# Antibody Fv variants against a Fictibacillus anti-sigma factor antagonist

Target, the anti-sigma factor antagonist from Fictibacillus: MNLQINHHTIEQTHSLKLAGEVDAYTAPKLKEVLVPLTEKEGQEIIIDLSGIEYMDSTGLGIFVGALKSTKANNSSMKLRGMTERVRRIFEITGLTEVMDIENEVKGEAK

Starting Fv: VH: QVQLVQSGAEVKKPGASVKVSCKASGYTFTILLINWVRQAPGQGLEWMGEIIPHSGLTYYDEKFQGRVTMTRDTSISTAYMELSRLRSDDTAVYYCARSTLEDPDSMDYWGQGTTVTVSS VL: DIQMTQSPSFLSASVGDRVTITCRASQSIYRVLAWYQQKPEKAPKRLIYKASTLASGVPSRFSGSGSGTEFTLTISSLQPEDFATYYCQQNYFTPATFGQGTKLEIK

The site combined a helical stretch of the target, carrying R85, R88, I89, E91, I92 and T93, with loops carrying E21, D23, E53 and Y54. The heavy chain mainly faced the helical stretch, the light chain mainly faced the loops, and both reached target R85.

Binder residues are labelled heavy or light, and numbering is sequential along each chain. Nothing here was measured: the structures and the effects on binding are a prediction model's estimates, presumably sensible ones. Each mutant was made from and compared with the reference, the best design up to that point.

## Heavy P to L at position 104

Predicted binding was reduced by P to L at heavy position 104, in CDR-H3. The proline had rested against target I89 while its backbone hydrogen-bonded to target R88. The mutant could not be placed reliably on the target, so there were no new contacts to explain the loss. The starting design remained the reference.

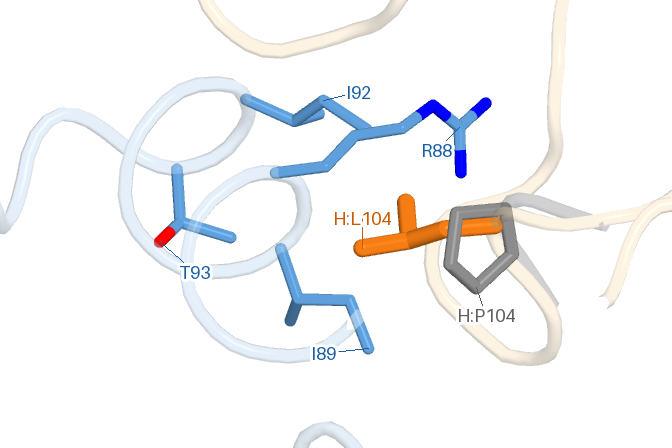
Heavy P to L at position 104 near target R88, I89, I92 and T93, with the old side chain gray, the new one orange and target residues blue. These views use one predicted model apiece and draw its polar contacts as dashes; the description keeps to bonds found in a majority of the models.

## Heavy L to P at position 57 and light Y to N at position 92

The mutant combining L to P at heavy position 57 with Y to N at light position 92 was expected to be a weaker binder. Heavy L57, in CDR-H2, had touched target E91. Light Y92, in CDR-L3, had lain against target E53 and R85 and hydrogen-bonded to the E53 backbone. The new binding geometry was uncertain. Proline may have strained its loop, or asparagine may have been too short, but the two effects could not be separated.

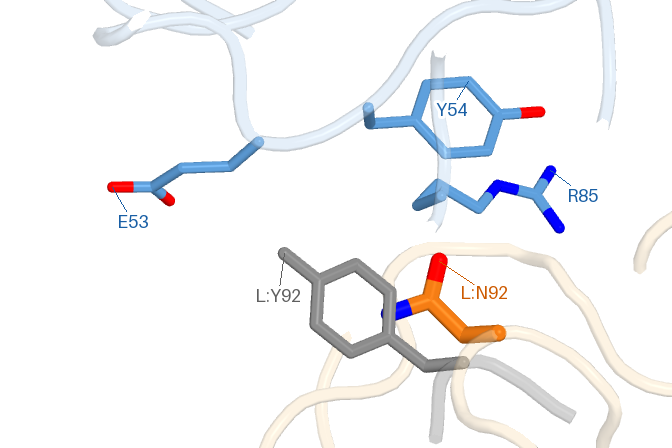
Light Y to N at position 92, with target E53, Y54 and R85.

## Light Y to Q at position 92

With Y to Q at light position 92, predicted binding was unchanged. Glutamine kept the bond to the target E53 backbone and both packed against and hydrogen-bonded to target R85. Packing on target E53 disappeared, as did a salt bridge between light K50 and target D56. A long polar side chain apparently could substitute for the ring, although the reference kept tyrosine.

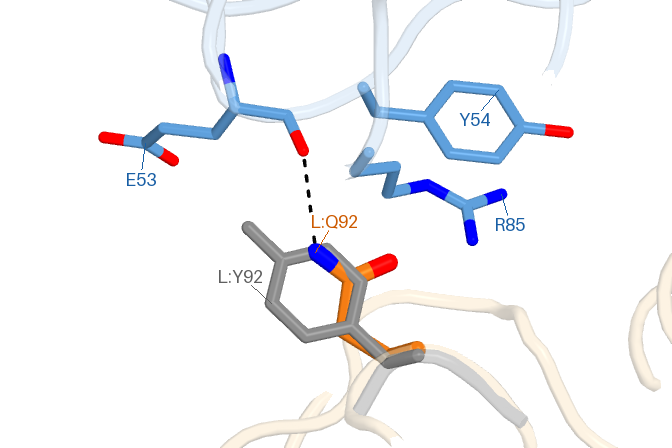
Light Y to Q at position 92, with target E53, Y54 and R85.

## Heavy L to I at position 33

The calculation was indifferent to L to I at heavy position 33, in CDR-H1. Both isomers made hydrophobic contact with target I92. Heavy H54 lost its hydrogen bonds to the backbone of target E91 and I92, which suggested that they contributed little. Leucine stayed.

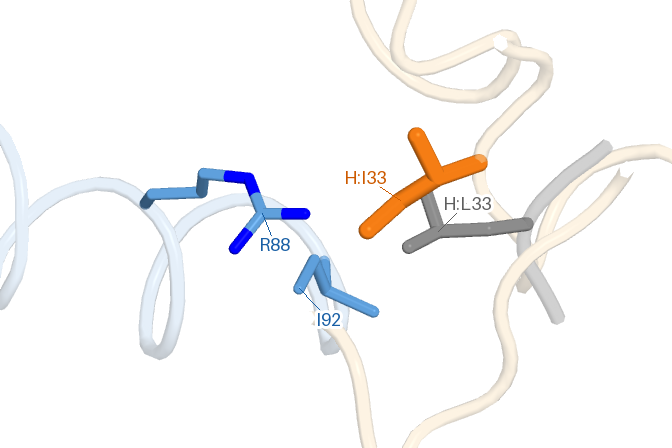
Heavy L to I at position 33, with target R88 and I92.

## Heavy H to Y at position 54 and light Y to H at position 30

Pairing H to Y at heavy position 54 with Y to H at light position 30 left predicted binding about the same. Heavy Y54, in CDR-H2, exchanged the bonds to the target backbone for contact with target G94 and a hydrogen bond to target E97. Light H30, in CDR-L1, still touched target E53 but lost the hydrogen bond to it and the contact with target E21.

Elsewhere, heavy L101 reached target I92, and light R31 lost its salt bridge to target D23. Gains and losses may have cancelled, and neither mutation was kept.

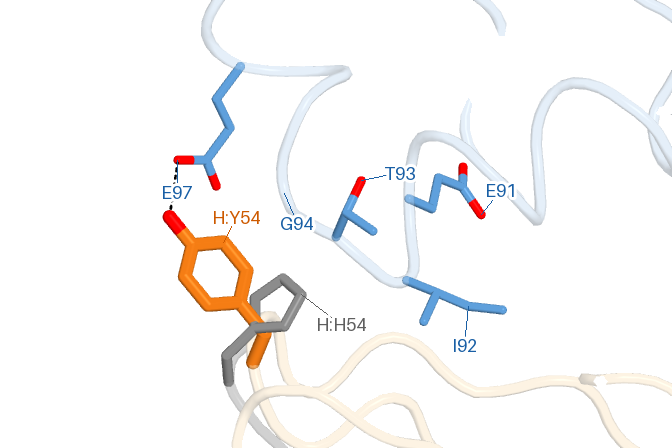
Heavy H to Y at position 54, with target E91, I92, T93, G94 and E97.

## Light R to S at position 31

R to S at light position 31, in CDR-L1, was disfavored by the calculation. Arginine had formed salt bridges with target E21 and D23 and leaned on target M1. No dependable arrangement emerged for the mutant. Serine is short and uncharged, so it probably could not engage this acidic patch, and arginine was retained.

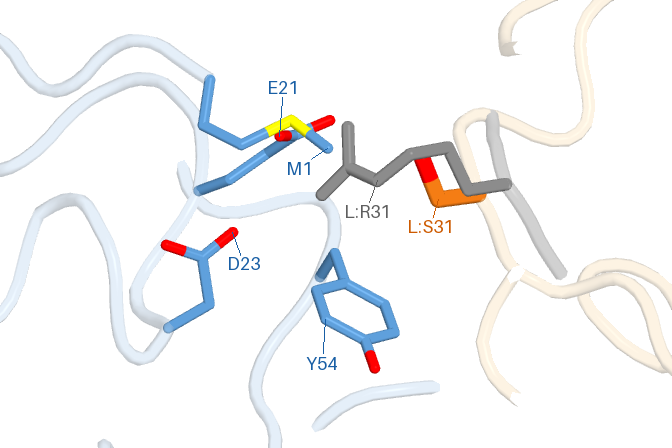
Light R to S at position 31, with target M1, E21, D23 and Y54.

## Heavy L to T at position 101

The modelled interface was comparable after L to T at heavy position 101, in CDR-H3. Leucine had packed against target T93, whereas threonine only grazed target S57 and T93. Heavy P104 gained contact with target I92, and light K50 lost its salt bridge to target D56. A large hydrophobic side chain seemed dispensable here, and the reference stood.

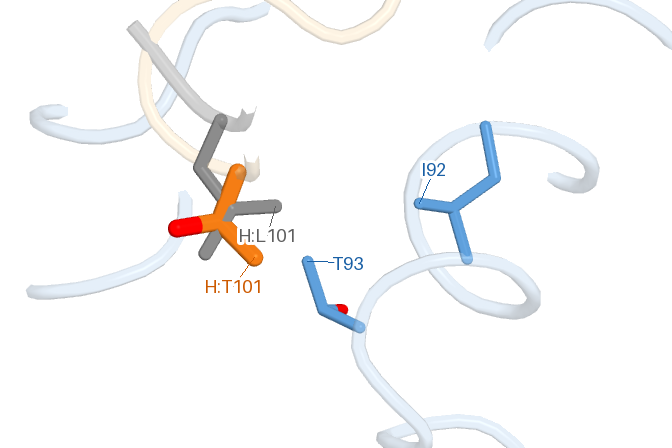
Heavy L to T at position 101, with target I92 and T93.

## Light F to L at position 93 and T to N at position 94

Predicted binding was improved by F to L at light position 93 together with T to N at light position 94. Neither original CDR-L3 residue had touched the target consistently. Now light L93 lay against target E84 and R85, and light N94 hydrogen-bonded to target R88. Leucine can cover the aliphatic stems of charged residues, while an amide oxygen is a good acceptor for arginine.

Light Y92 added a backbone hydrogen bond to target R85, and heavy P104 shifted from target I89 to I92. Heavy H54 and Y59 lost their hydrogen bonds to target E91. This double mutant became the reference.

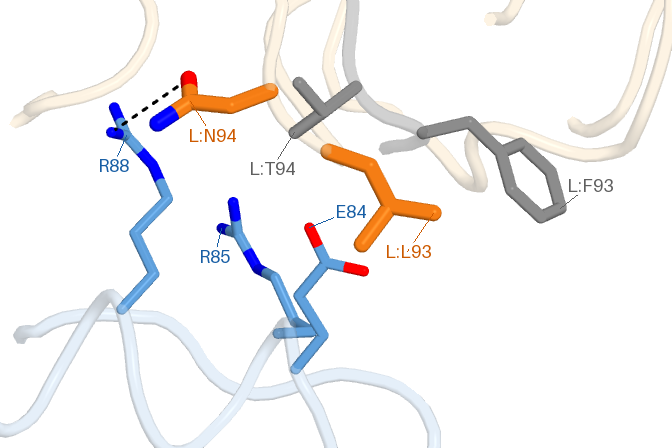
Light F to L at position 93 and T to N at position 94, with target E84, R85 and R88.

## Heavy P to F at position 104

P to F at heavy position 104 made no appreciable difference to predicted binding. Proline had touched target I92 and made a backbone hydrogen bond to target R88. Phenylalanine gave up that bond but spread across target S57, I89, I92 and T93, while heavy H54 regained its bond to the target E91 backbone. Since this bulky residue was tolerated, size alone was unlikely to explain the earlier leucine result, though the reference had since changed. Proline stayed.

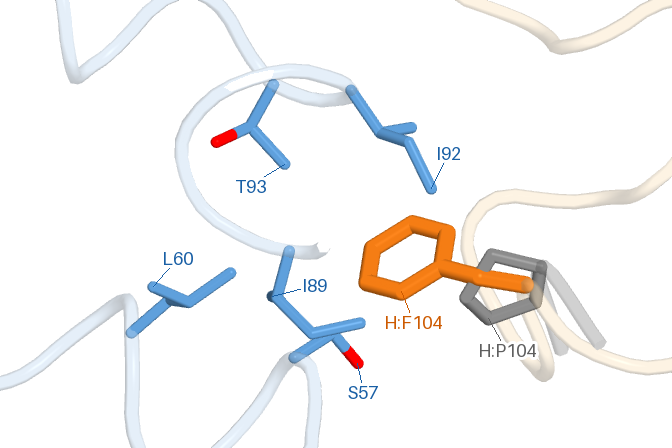
Heavy P to F at position 104, with target S57, L60, I89, I92 and T93.

## Light V to W at position 32 and L to K at position 93

The modelled interface deteriorated sharply with V to W at light position 32 plus L to K at light position 93. The valine, in CDR-L1, had sat against target Y54, and the leucine against target E84 and R85. The mutant had no trustworthy placement. Tryptophan may have crowded the target loop, and lysine may have been repelled by target R85, but neither was tested alone. Both were dropped.

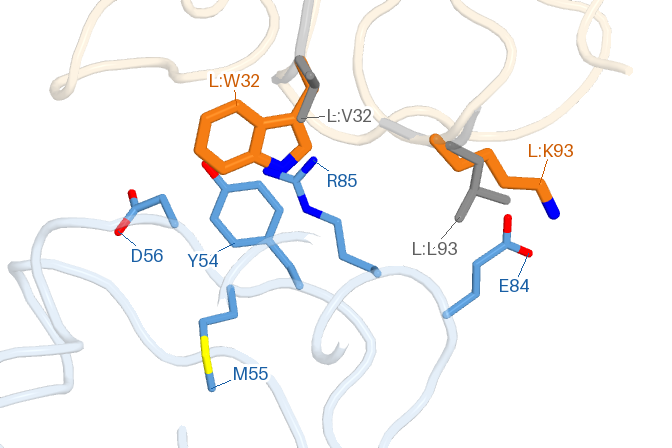
Light V to W at position 32 and L to K at position 93, overlaid on the reference pose, with target Y54, M55, D56, E84 and R85.

## Heavy I to F at position 52 and light N to M at position 94

Combining I to F at heavy position 52 with N to M at light position 94 made predicted binding much weaker. The isoleucine, in CDR-H2, had covered target E91 and I92, and the asparagine had hydrogen-bonded to target R88. The new complex was too uncertain to assign contacts. Methionine lacks the amide and phenylalanine needs more room, so either could have contributed. Neither was carried forward.

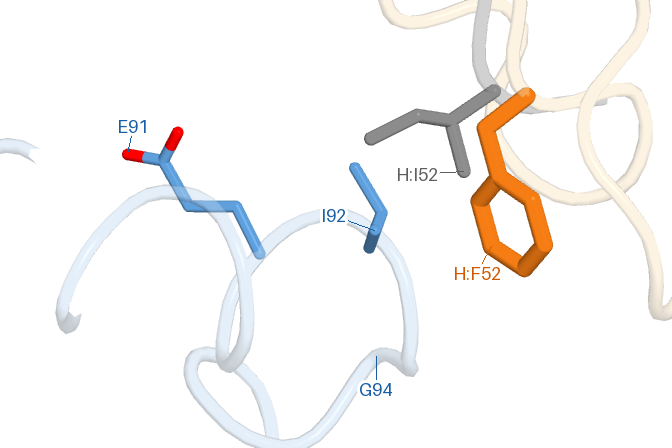
Heavy I to F at position 52, with target E91, I92 and G94.

## Heavy L to H at position 33

L to H at heavy position 33 was neither favored nor disfavored by the calculation. Histidine met target I92 as leucine had. Light N91 gained a backbone hydrogen bond to target R88 while heavy P104 lost its own, and heavy H54 released the target I92 backbone. The position appeared to accept various medium-sized side chains, and the reference did not change.

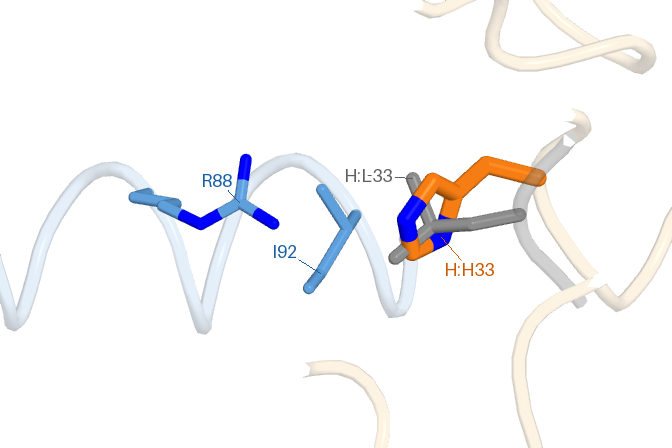
Heavy L to H at position 33, with target R88 and I92.

## Heavy I to Y at position 52

The mutant with I to Y at heavy position 52 was expected to be a weaker binder. Tyrosine still contacted target E91 and I92. However, heavy H54 lost its bond to the target I92 backbone, heavy L57 left target E91, and light R31 left target M1. The ring may have disturbed the surrounding fit, which would also agree with the double mutant that carried phenylalanine here. Isoleucine was kept.

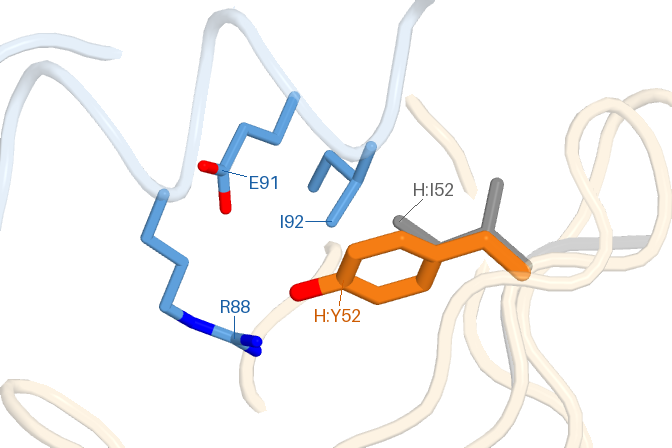
Heavy I to Y at position 52, with target R88, E91 and I92.

## Light N to T at position 94

N to T at light position 94, which restored the starting residue, reduced predicted binding. Threonine only brushed target R88, where asparagine had made a hydrogen bond. Light L93 also came away from target E84 and R85, and heavy P104 from target I92, although heavy Y59 recovered its bond to target E91. This reversion isolated a contribution from asparagine, which probably both engaged the arginine and helped seat the neighbouring leucine. Asparagine remained.

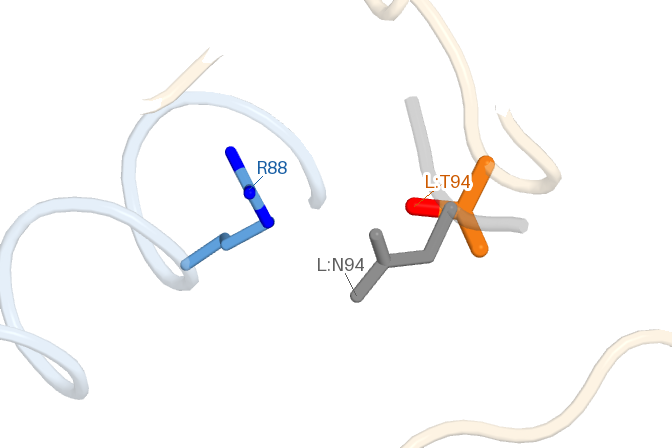
Light N to T at position 94, with target R88.

## Heavy E to Y at position 50

The modelled interface improved with E to Y at heavy position 50, in CDR-H2. Glutamate had formed a salt bridge with target R88, whereas tyrosine made only marginal contact with target R88 and I92. Light N91 gained packing and a backbone hydrogen bond with target R88, and heavy I52 lost contact with target E91.

Burying a charge is costly, and heavy D105 already paired with target R88. Removing the second acid may therefore have let the arginine settle against the light chain. This mutant became the reference.

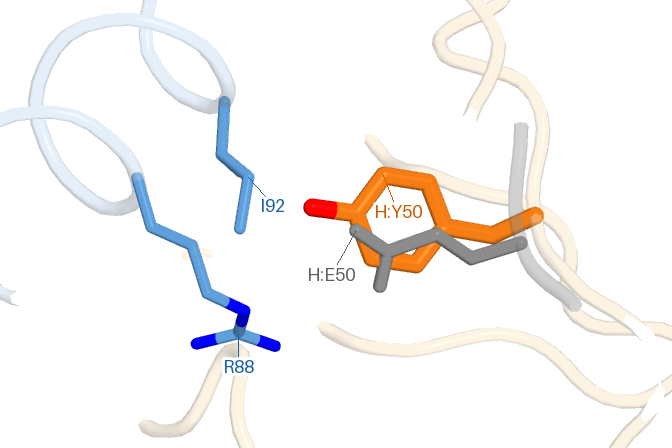
Heavy E to Y at position 50, with target R88 and I92.

## Heavy P to F at position 53

P to F at heavy position 53, in CDR-H2, was favored by the calculation. Neither residue made a persistent target contact, so direct interactions did not explain the result. Heavy I52 regained target E91 and heavy L101 reached target S57, possibly because replacing proline let the loops adjust. The mutation joined the reference.

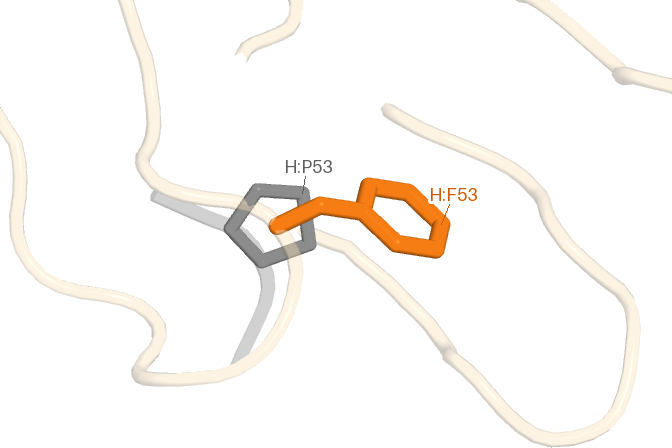
Heavy P to F at position 53, with no target residue near enough to be drawn.

## Heavy P to F at position 104, alongside heavy Y50 and F53

On this reference, P to F at heavy position 104 left predicted binding essentially unchanged. Proline had touched target I92, while phenylalanine lay against target D56, S57, L60 and I89. Heavy L57 also picked up contact with target E91. As before, a wider footprint brought no computed advantage, and proline was retained.

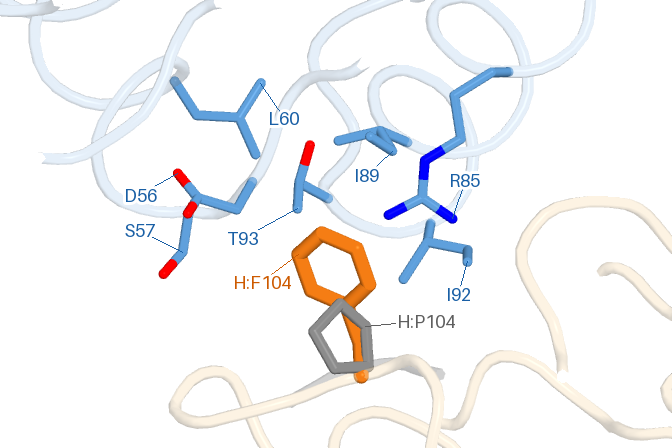
Heavy P to F at position 104, with target D56, S57, L60, R85, I89, I92 and T93.

## The resulting design

Best design overall: VH: QVQLVQSGAEVKKPGASVKVSCKASGYTFTILLINWVRQAPGQGLEWMGYIIFHSGLTYYDEKFQGRVTMTRDTSISTAYMELSRLRSDDTAVYYCARSTLEDPDSMDYWGQGTTVTVSS VL: DIQMTQSPSFLSASVGDRVTITCRASQSIYRVLAWYQQKPEKAPKRLIYKASTLASGVPSRFSGSGSGTEFTLTISSLQPEDFATYYCQQNYLNPATFGQGTKLEIK

It carried E to Y at heavy position 50, P to F at heavy position 53, F to L at light position 93 and T to N at light position 94. Its predicted binding was much stronger than that of the starting Fv, and its interface was modelled with confidence. In this complex, heavy Y50 hydrogen-bonded to target R88 and rested against target I92.

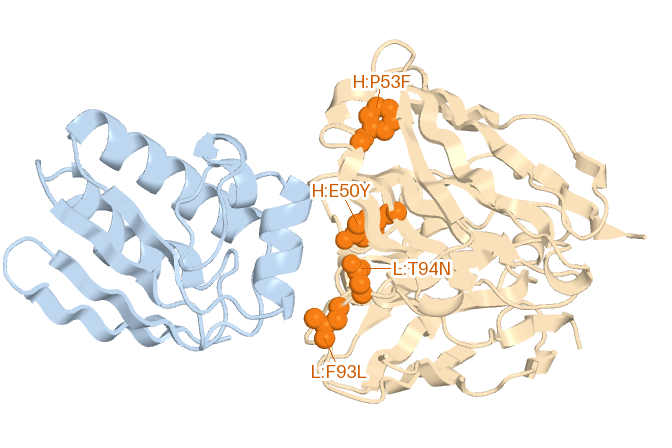
The whole final complex, with the target pale blue, the binder pale orange and side chains that differ from the start as orange spheres.

## What the predictions favored

The favored interface surrounded target R85 and R88 with one acid and several neutral partners. Heavy D105, which was never varied, formed salt bridges with both. Hydrogen bonds came from light N91, the light Y92 backbone, the light N94 amide and heavy Y50, with light L93 packed alongside. Single mutations supported asparagine over threonine at light position 94 and tyrosine over glutamate at heavy position 50.

On one flank, the predictions favored a long, positive side chain at light position 31, facing target E21 and D23. On the other, target I92 was covered by heavy L32, L33, Y50, I52 and P104, with isoleucine preferred to an aromatic ring at heavy position 52. Phenylalanine was favored at heavy position 53, apparently indirectly. There was room for I or H at heavy position 33, T at heavy position 101, F at heavy position 104 and Q at light position 92.

The calculations argued against serine at light position 31, threonine at light position 94, tyrosine at heavy position 52 and leucine at heavy position 104. Other warnings applied only to pairs: heavy P57 with light N92 and, more strongly, light W32 with light K93 and heavy F52 with light M94.